The binder covers a patch of ribonuclease H that runs from an acidic cluster (Asp7, Glu42 and Asp63), past Asn38 and Glu65, to the aromatic rings of Phe66 and Trp74 and a loop bearing Lys85, Lys86 and Ser87. It is a minibinder of 67 residues in three helices. All structures and binding outcomes here are a model's predictions, not laboratory measurements.

Target sequence: MRKLWTDGSASPNPGPGGFSVIEDKKPVAMGREDLTTNIRMEGSAILEALKVLAGEEAEIWTDSEFWINVLTKWAPSWEKNGWKKKSGPIKNLSLVKKVFKAYREANAKLVWVRGHNGTTENELADEWANKAREKTSFPGLEILTVKTSEE

Starting binder, the first baseline: QEEYAKSLSTDELKIFIKKSENAIKARRVMIAEYKGKDPKGAGKSEDNLAMYLEDLAALKAELARRQ

Backbone model:
């Protein structure tokens, strides 16, 4: 079974951001956006991991409690309720819809890992997310330029 | 969040409220410890704090509605 580790961040937050997908202790995807947030880059990492897997059975490891809650609890309920909530608009709605659709159609499960005190692979995902933000690519791998802001 | 809270049993609501309160307390401690030392860790902890505060509000509102 394939295992992909994901991470993303913006520094400052909001600000320039990057994300990475790690498999077998090497990046298999990297991306960035000039003006973004931690949450949007974490979600972009998961989305790209799902694209890399192309329907293959796998585990996607993340330290994003937000995206685990969104994908397994809240997005199913929001979809049933017409993509709205009483407390205000759903932030990052366009990205939420994209990631949820990809996740729902995938054959992957999310696994949570504690950030900053997790496995070597989670630390590599953090490292290569930072390198993506700074436009430093892994040899032979292009840094994707993504657009996650509401349009 | 509100709709998800409505799907839970009253016992589940009480458990998740306690878990959210503990998570909020832990995140406030982490933010204080990371301040000035680990801005990235602080930022992610602030995102989690905001999320748990919103989740807790929805859970408490649903429990109160059931009276």
């Amino acid at each position: 079974m394939r295992k992909l580790w994901t991470d993303g961040s913006a520094s400052p937050n909001p600000g320039p951001g990057g994300f990475s997908v790690i498999e077998d202790k090497k990046p298999v995807a990297m991306g960035r956006e000039d003006l973004t947030t931690n949450i949007r880059m974490e979600g972009s990492a998961i989305l790209e991991a799902l694209k890399v897997l192309a329907g293959e059975e796998a585990e996607i490891w993340t330290d994003s409690e937000f995206w685990i809650n969104v994908l397994t609890k809240w997005a199913p309920s929001w979809e049933k309720n017409g993509w709205k909530k009483k407390s205000g608009p759903i932030k990052n709605l366009s990205l939420v819809k994209k990631v949820f659709k990809a996740y729902r159609e995938a054959n992957a499960k999310l696994v949570w890992v504690r950030g900053h005190n997790g496995t070597t692979e989670n630390e590599l995902a953090d490292e290569w997310a930072n390198k993506a933000r700074e436009k430093t690519s892994f040899p032979g791998l292009e840094i994707l330029t993504v657009k996650t802001s509401e349009e | 969040q509100e709709e998800y809270a409505k799907s839970l049993s009253t016992d589940e609501l009480k458990i998740f409220i306690k878990k959210s309160e503990n998570a909020i307390k832990a995140r406030r401690v982490m933010i204080a410890e990371y301040k000035g030392k680990d801005p990235k860790g602080a930022g992610k902890s602030e995102d989690n704090l905001a999320m748990y505060l919103e989740d807790l509000a929805a859970l408490k509102a649903e429990l109160a509605r059931r009276q």

Each mutant is built on the baseline, the best design so far, and compared with it.

## Mutant 1

The binder takes glutamate in place of Phe16, aspartate in place of Asn22 and alanine in place of Pro39. None of the original residues touches the target consistently. The mutant scores above the start and becomes the baseline. Glu16, in helix 2, forms a salt bridge with target Lys73, while Asp22 and Ala39 find no lasting partner. The charge pair may help, but the three mutations are not tested separately.

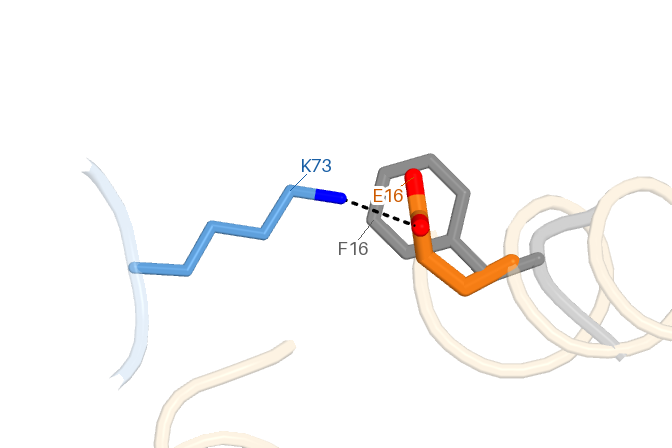
Glutamate in place of binder Phe16, beside target Lys73, with the old side chain gray, the new one orange and the target blue. In every panel, a dashed line is a polar contact in that particular model; only those that persist from model to model count as bonds in the text.

## Mutant 2

Methionine goes in place of Gln1, which rests on target Trp74 and hydrogen-bonds to target Lys85. The prediction hardly moves, and the baseline stays. Met1 keeps only the tryptophan contact, suggesting that the hydrogen bond adds little.

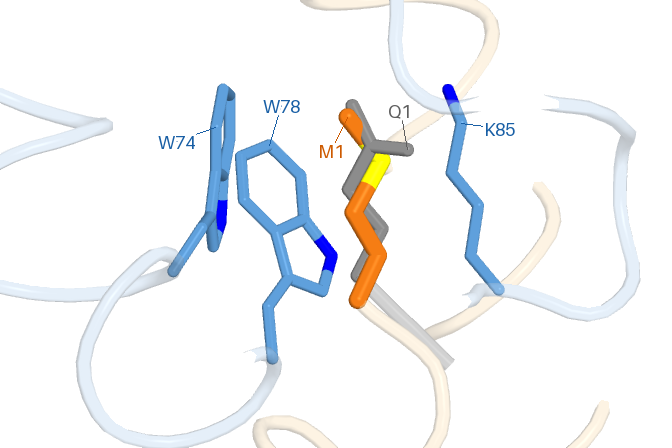
Methionine in place of binder Gln1, with target Trp74, Trp78 and Lys85.

## Mutant 3

This mutant has arginine in place of Glu2 and leucine in place of both Lys44 and Met51. Glu2 hydrogen-bonds to target Ser87, Lys44 forms salt bridges with target Asp7, Glu42 and Asp63, and Met51 lies against target Glu65, Phe66 and Trp74. The predicted loss is large, and the model cannot place the binder reliably. Removing a positive charge from the acidic cluster is one plausible cause among the three changes.

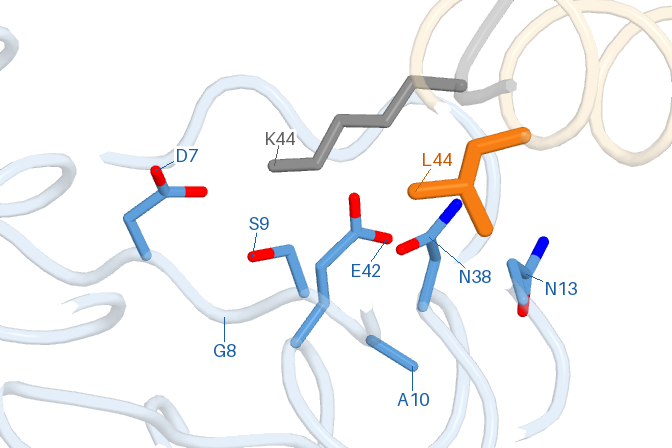
Leucine in place of binder Lys44, overlaid on the earlier design's pose, with target residues including Asp7, Gly8, Asn38 and Glu42.

## Mutant 4

The only mutation is lysine in place of Glu2, the helix 1 partner of target Ser87. By the model, this mutant is far less likely to bind than the baseline, and its position on the target is uncertain. Target Lys85 and Lys86 probably make this loop unwelcoming to another positive charge, which would also fit the arginine in mutant 3.

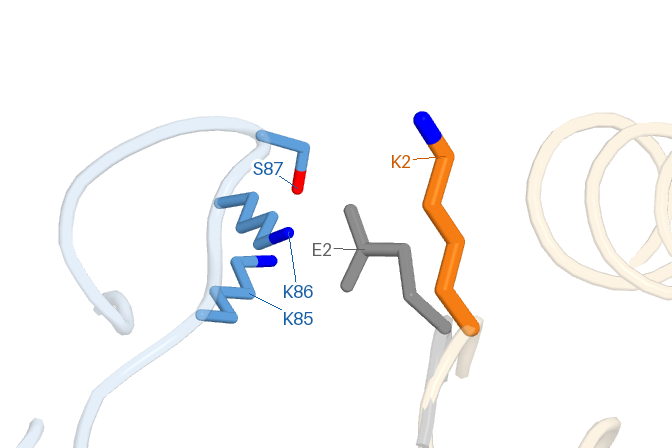
Lysine in place of binder Glu2, with target Lys85, Lys86 and Ser87.

## Mutant 5

Helix 3 receives serine in place of Gly43, which only grazes target Asn38. A large predicted gain follows, and Ser43 joins the baseline. The serine hydrogen-bonds to that asparagine, and binder Asp47 gains a hydrogen bond to target Asn13. A small hydroxyl seems to suit this polar spot, and replacing a flexible glycine may also steady the helix.

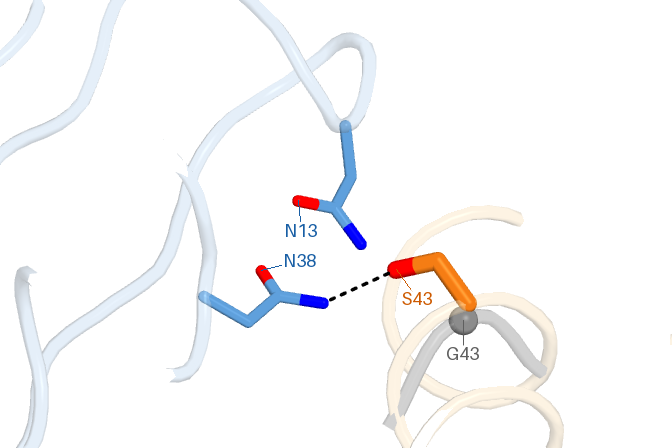
Serine in place of binder Gly43, with target Asn13 and Asn38.

## Mutant 6

Here the binder has lysine in place of Asp38, histidine in place of Asp47 and alanine in place of Asp55. Asp38, in a loop, brushes target His116; Asp47 hydrogen-bonds to target Asn13 and Asn38 and touches target Ile39; Asp55 leans on target Trp74. The mutant scores far below the baseline, with no dependable arrangement of the complex. Disturbing the hydrogen bonds of Asp47 could explain this, as could losing three negative charges at once.

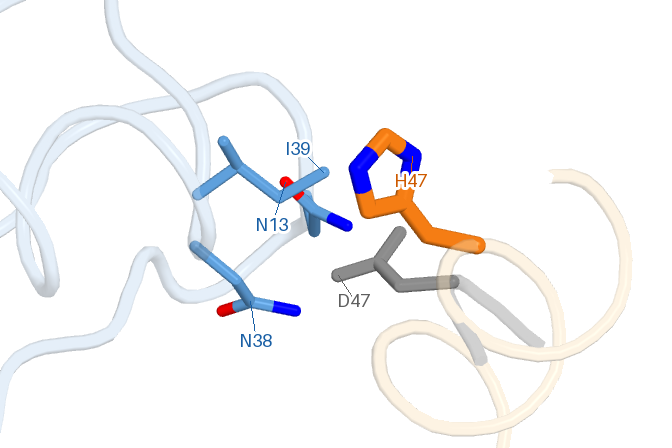
Histidine in place of binder Asp47, overlaid on the earlier design's pose, with target Asn13, Asn38 and Ile39.

## Mutant 7

The mutations are serine in place of Glu2, leucine in place of Ala5 and tyrosine in place of Met51. Glu2 hydrogen-bonds to target Lys86 and Ser87, Ala5 has no regular partner, and Met51 sits against target Glu65, Phe66 and Trp74. In silico the combination underperforms badly and yields no trustworthy placement. Serine may be too short to reach the loop, or tyrosine too bulky for the methionine's space.

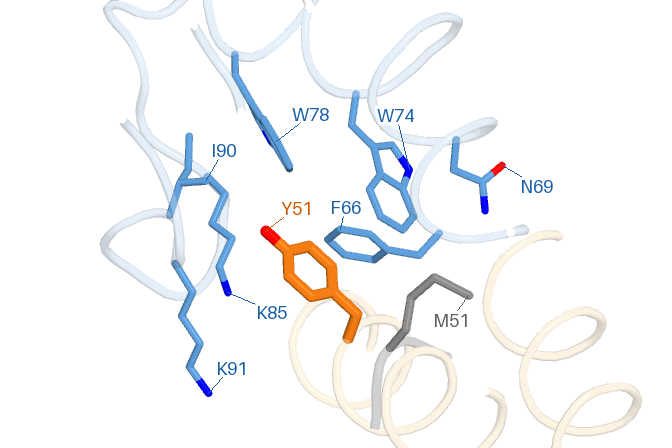
Tyrosine in place of binder Met51, with target residues including Phe66, Asn69, Trp74 and Trp78.

## Mutant 8

Helix 2 carries lysine in place of Arg27, which forms a salt bridge with target Glu65. This mutant outperforms the baseline in silico and replaces it. Lys27 makes the same salt bridge, so the contacts do not explain the gain.

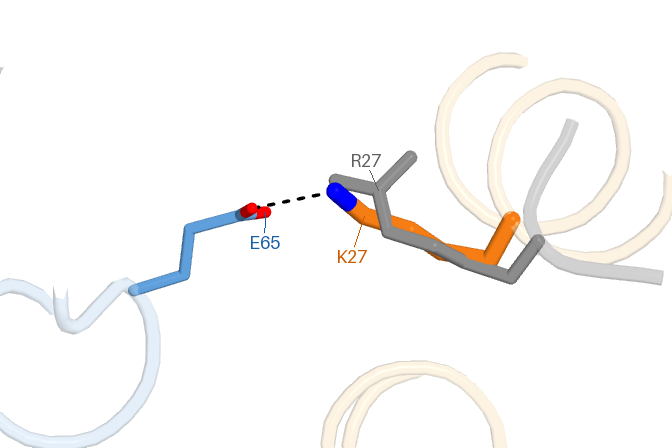
Lysine in place of binder Arg27, with target Glu65.

## Mutant 9

This mutant combines methionine in place of Gln1, asparagine in place of Asp38 and histidine in place of Asn48. Gln1 touches target Trp74, Trp78 and Lys85, Asp38 skims target His116, and Asn48 hydrogen-bonds to target Glu65. The result is a large predicted loss. Met1 retains only target Trp74, while the other two keep their partners. Binder Glu2 loses its hydrogen bond to the backbone of target Lys86, and binder Lys44 shifts its packing from target Ser9 to Glu42. These modest changes do not clearly account for such a drop.

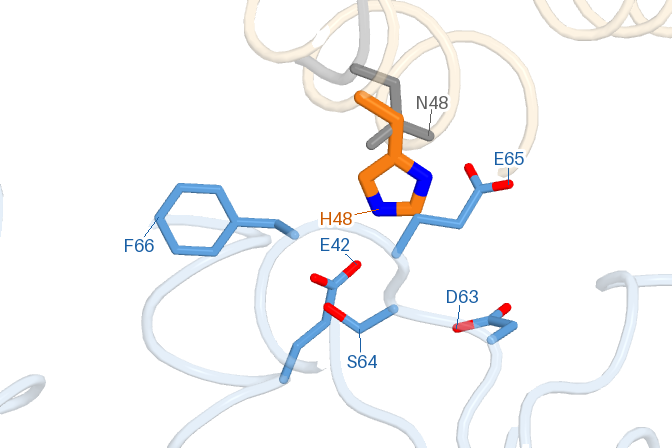
Histidine in place of binder Asn48, with target Glu42, Asp63, Ser64, Glu65 and Phe66.

## Mutant 10

Methionine in place of Gln1 and histidine in place of Asn48 now come with tyrosine in place of Asp55. In the baseline, Gln1 and Asp55 both touch target Trp74, and Asn48 bonds to target Glu65. The mutant scores about level and is not adopted. Met1 and Tyr55 lie on the tryptophan, and His48 bonds to both the side chain and backbone of the glutamate. Binder Glu2 again loses its bond to target Lys86, so that loss alone is unlikely to explain mutant 9.

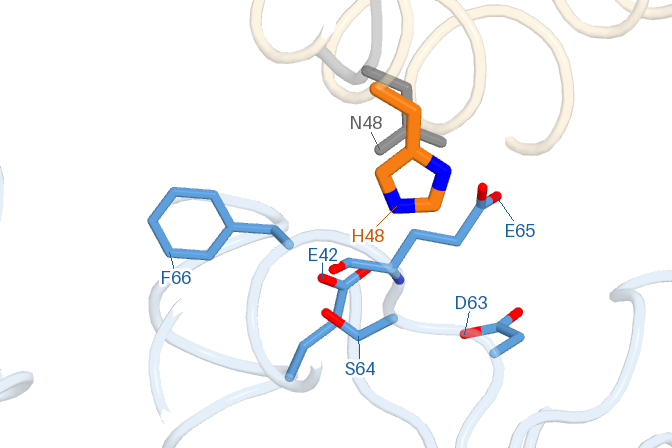
Histidine in place of binder Asn48, near target Glu42 and Asp63 through Phe66.

## Mutant 11

The binder gets asparagine in place of Asp38, histidine in place of Asn48 and tyrosine in place of Asp55. The old residues meet target His116 (faintly), Glu65 and Trp74, respectively. There is no clear predicted gain or loss, so the baseline stands. Each replacement keeps its partner, and His48 again adds the backbone bond. Every mutation in mutant 9 is thus tolerated in some setting, suggesting that its loss depends on the combination.

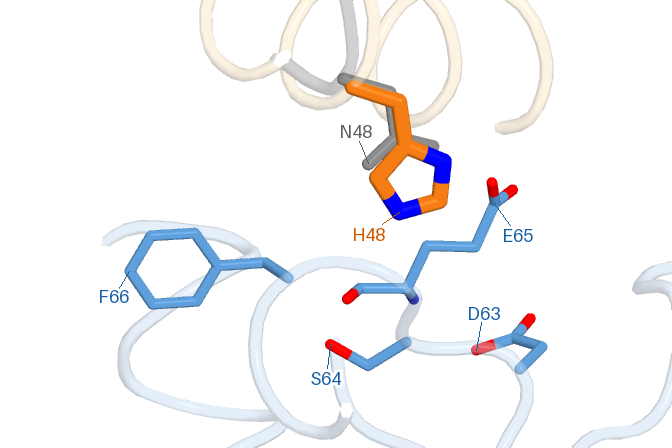
Histidine in place of binder Asn48, with target Asp63, Ser64, Glu65 and Phe66.

## Mutant 12

Tyrosine in place of Asp55, which lies against target Trp74, is tested alone. By the model, binding is about as likely as before, and Asp55 stays. Tyr55 touches the same tryptophan, while binder Asp47 loses contact with target Ile39. The added ring appears to bring no net benefit.

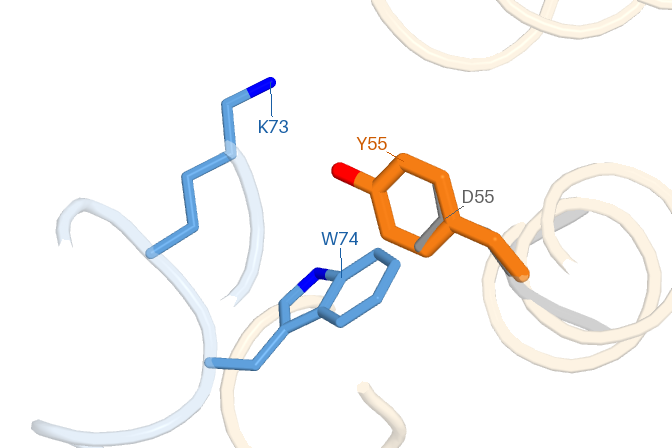
Tyrosine in place of binder Asp55, with target Lys73 and Trp74.

## Mutant 13

The mutations are glutamine in place of Tyr4, alanine in place of Lys40 and phenylalanine in place of Asp55. Tyr4 rests on target Lys73 and Trp74, and Asp55 on the latter. Lys40 hydrogen-bonds to target Ser9 and Asn130 and pairs with target Asp126. The mutant scores far below the baseline. Gln4 scarcely reaches the tyrosine's partners, and neither Ala40 nor Phe55 holds a contact. Binder Glu16 and Asp47 also lose target Lys73 and Asn13, respectively. Both ends of the interface seem to loosen, and no single mutation can be blamed.

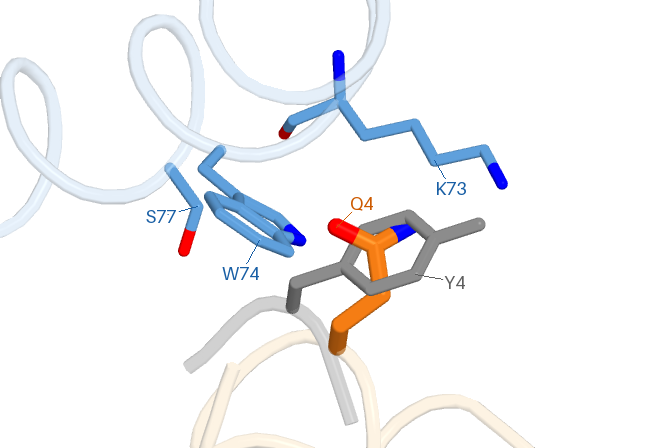
Glutamine in place of binder Tyr4, with target Lys73, Trp74 and Ser77.

## Mutant 14

This mutant has phenylalanine in place of Tyr4, glutamate in place of Asp38 and tryptophan in place of Tyr52. Tyr4 lies on target Lys73 and Trp74, Asp38 just reaches target His116, and Tyr52 presses against target Glu65 and hydrogen-bonds to it. The predicted loss is large, leaving the binder's placement unresolved. Both tyrosine hydroxyls are gone, and the larger ring at position 52 may fit poorly, but these effects cannot be separated.

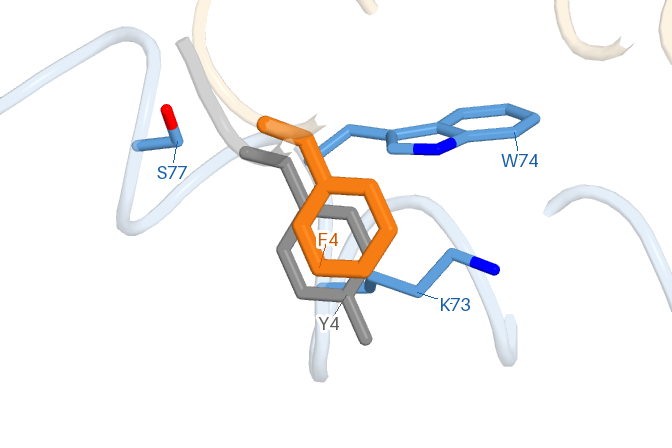
Phenylalanine in place of binder Tyr4, with target Lys73, Trp74 and Ser77.

## Mutant 15

Helix 1 takes isoleucine in place of Tyr4, the neighbor of target Lys73 and Trp74. The mutant underperforms the baseline in silico by a wide margin. Ile4 touches target Lys73 and Ser77 but not Trp74, and the salt bridge from binder Glu16 to target Lys73 disappears. A short, branched side chain probably cannot span the surface that tyrosine covers.

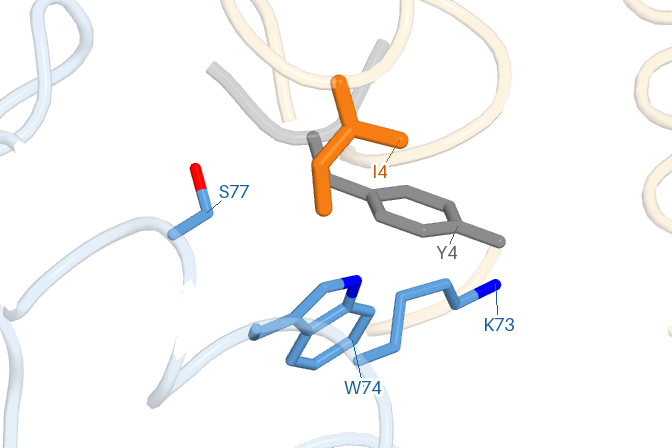
Isoleucine in place of binder Tyr4, with target Lys73, Trp74 and Ser77.

## Mutant 16

Arginine goes in place of Lys14, a helix 2 residue with no persistent target contact. The two designs score much alike, and the baseline is kept. Arg14 also stays clear of the target, so the charge-preserving swap likely has little to act on.

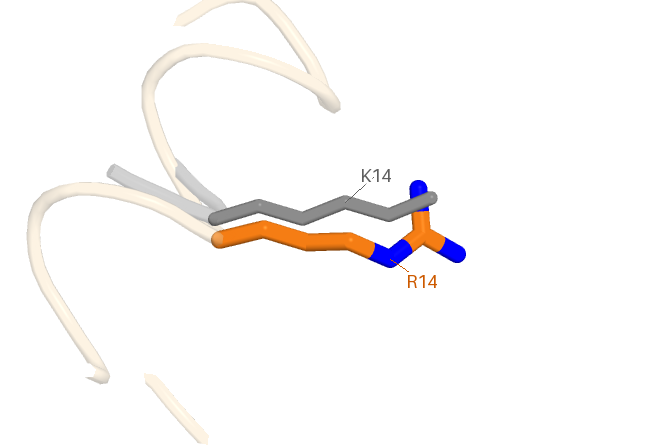
Arginine in place of binder Lys14, with no target residue near enough to draw.

## Mutant 17

Helix 3 has glutamate in place of Asn48, which touches and hydrogen-bonds to target Glu65. Predicted binding is essentially unchanged, and Asn48 is retained. Glu48 lies against the target glutamate and bonds to its backbone, which may offset the cost of bringing like charges together.

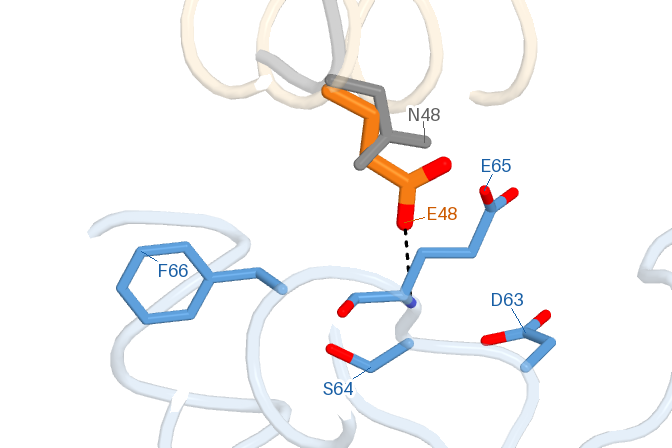
Glutamate in place of binder Asn48, with target Asp63, Ser64, Glu65 and Phe66.

## The best design and what the target favors

The best design is mutant 8, which scores far above the start. It carries Glu16, Asp22, Lys27, Ala39 and Ser43, and its interface is predicted with confidence.

Final sequence: QEEYAKSLSTDELKIEIKKSEDAIKAKRVMIAEYKGKDAKGASKSEDNLAMYLEDLAALKAELARRQ

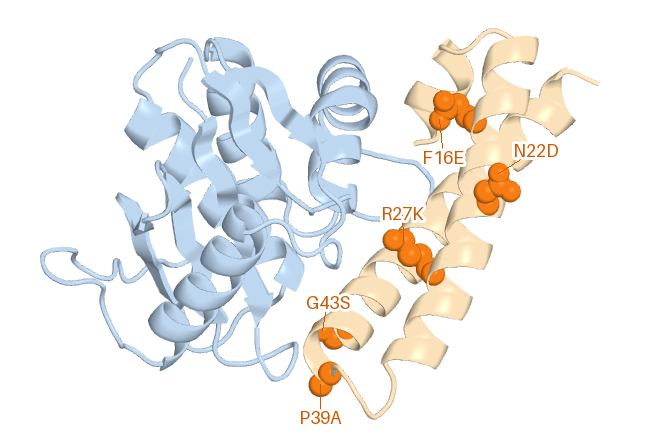
The whole final complex, with the target pale blue, the binder pale orange and the side chains that differ from the start as orange spheres.

The predictions favor a binder whose helix 3 carries most of the interface. Lys40 and Lys44 supply positive charge to target Asp126 and the acidic cluster, while Ser43 and Asp47 offer short hydrogen-bonding side chains around target Asn13 and Asn38. Serine at position 43 gives the largest predicted gain from a single mutation. Further along, the flexible, nonpolar Met51 meets target Phe66 and Trp74, Tyr52 bonds to target Glu65, and Glu54 pairs with target Lys85. Binder positions 40, 44, 47, 51 and 52 change only alongside others, always with large predicted losses, so their individual importance is inferred.

On the other helices, the model prefers glutamate at position 2 by the target's lysine-rich loop, tyrosine at 4 against target Lys73 and Trp74, and lysine over arginine at 27 opposite target Glu65. Glutamate at 16 may help by pairing with target Lys73. Single swaps at binder positions 1, 14, 48 and 55 make little difference, though separately tolerated mutations can be costly together. The predictions argue most directly against a positive charge at position 2 and against trading the ring of Tyr4 for a short, branched side chain.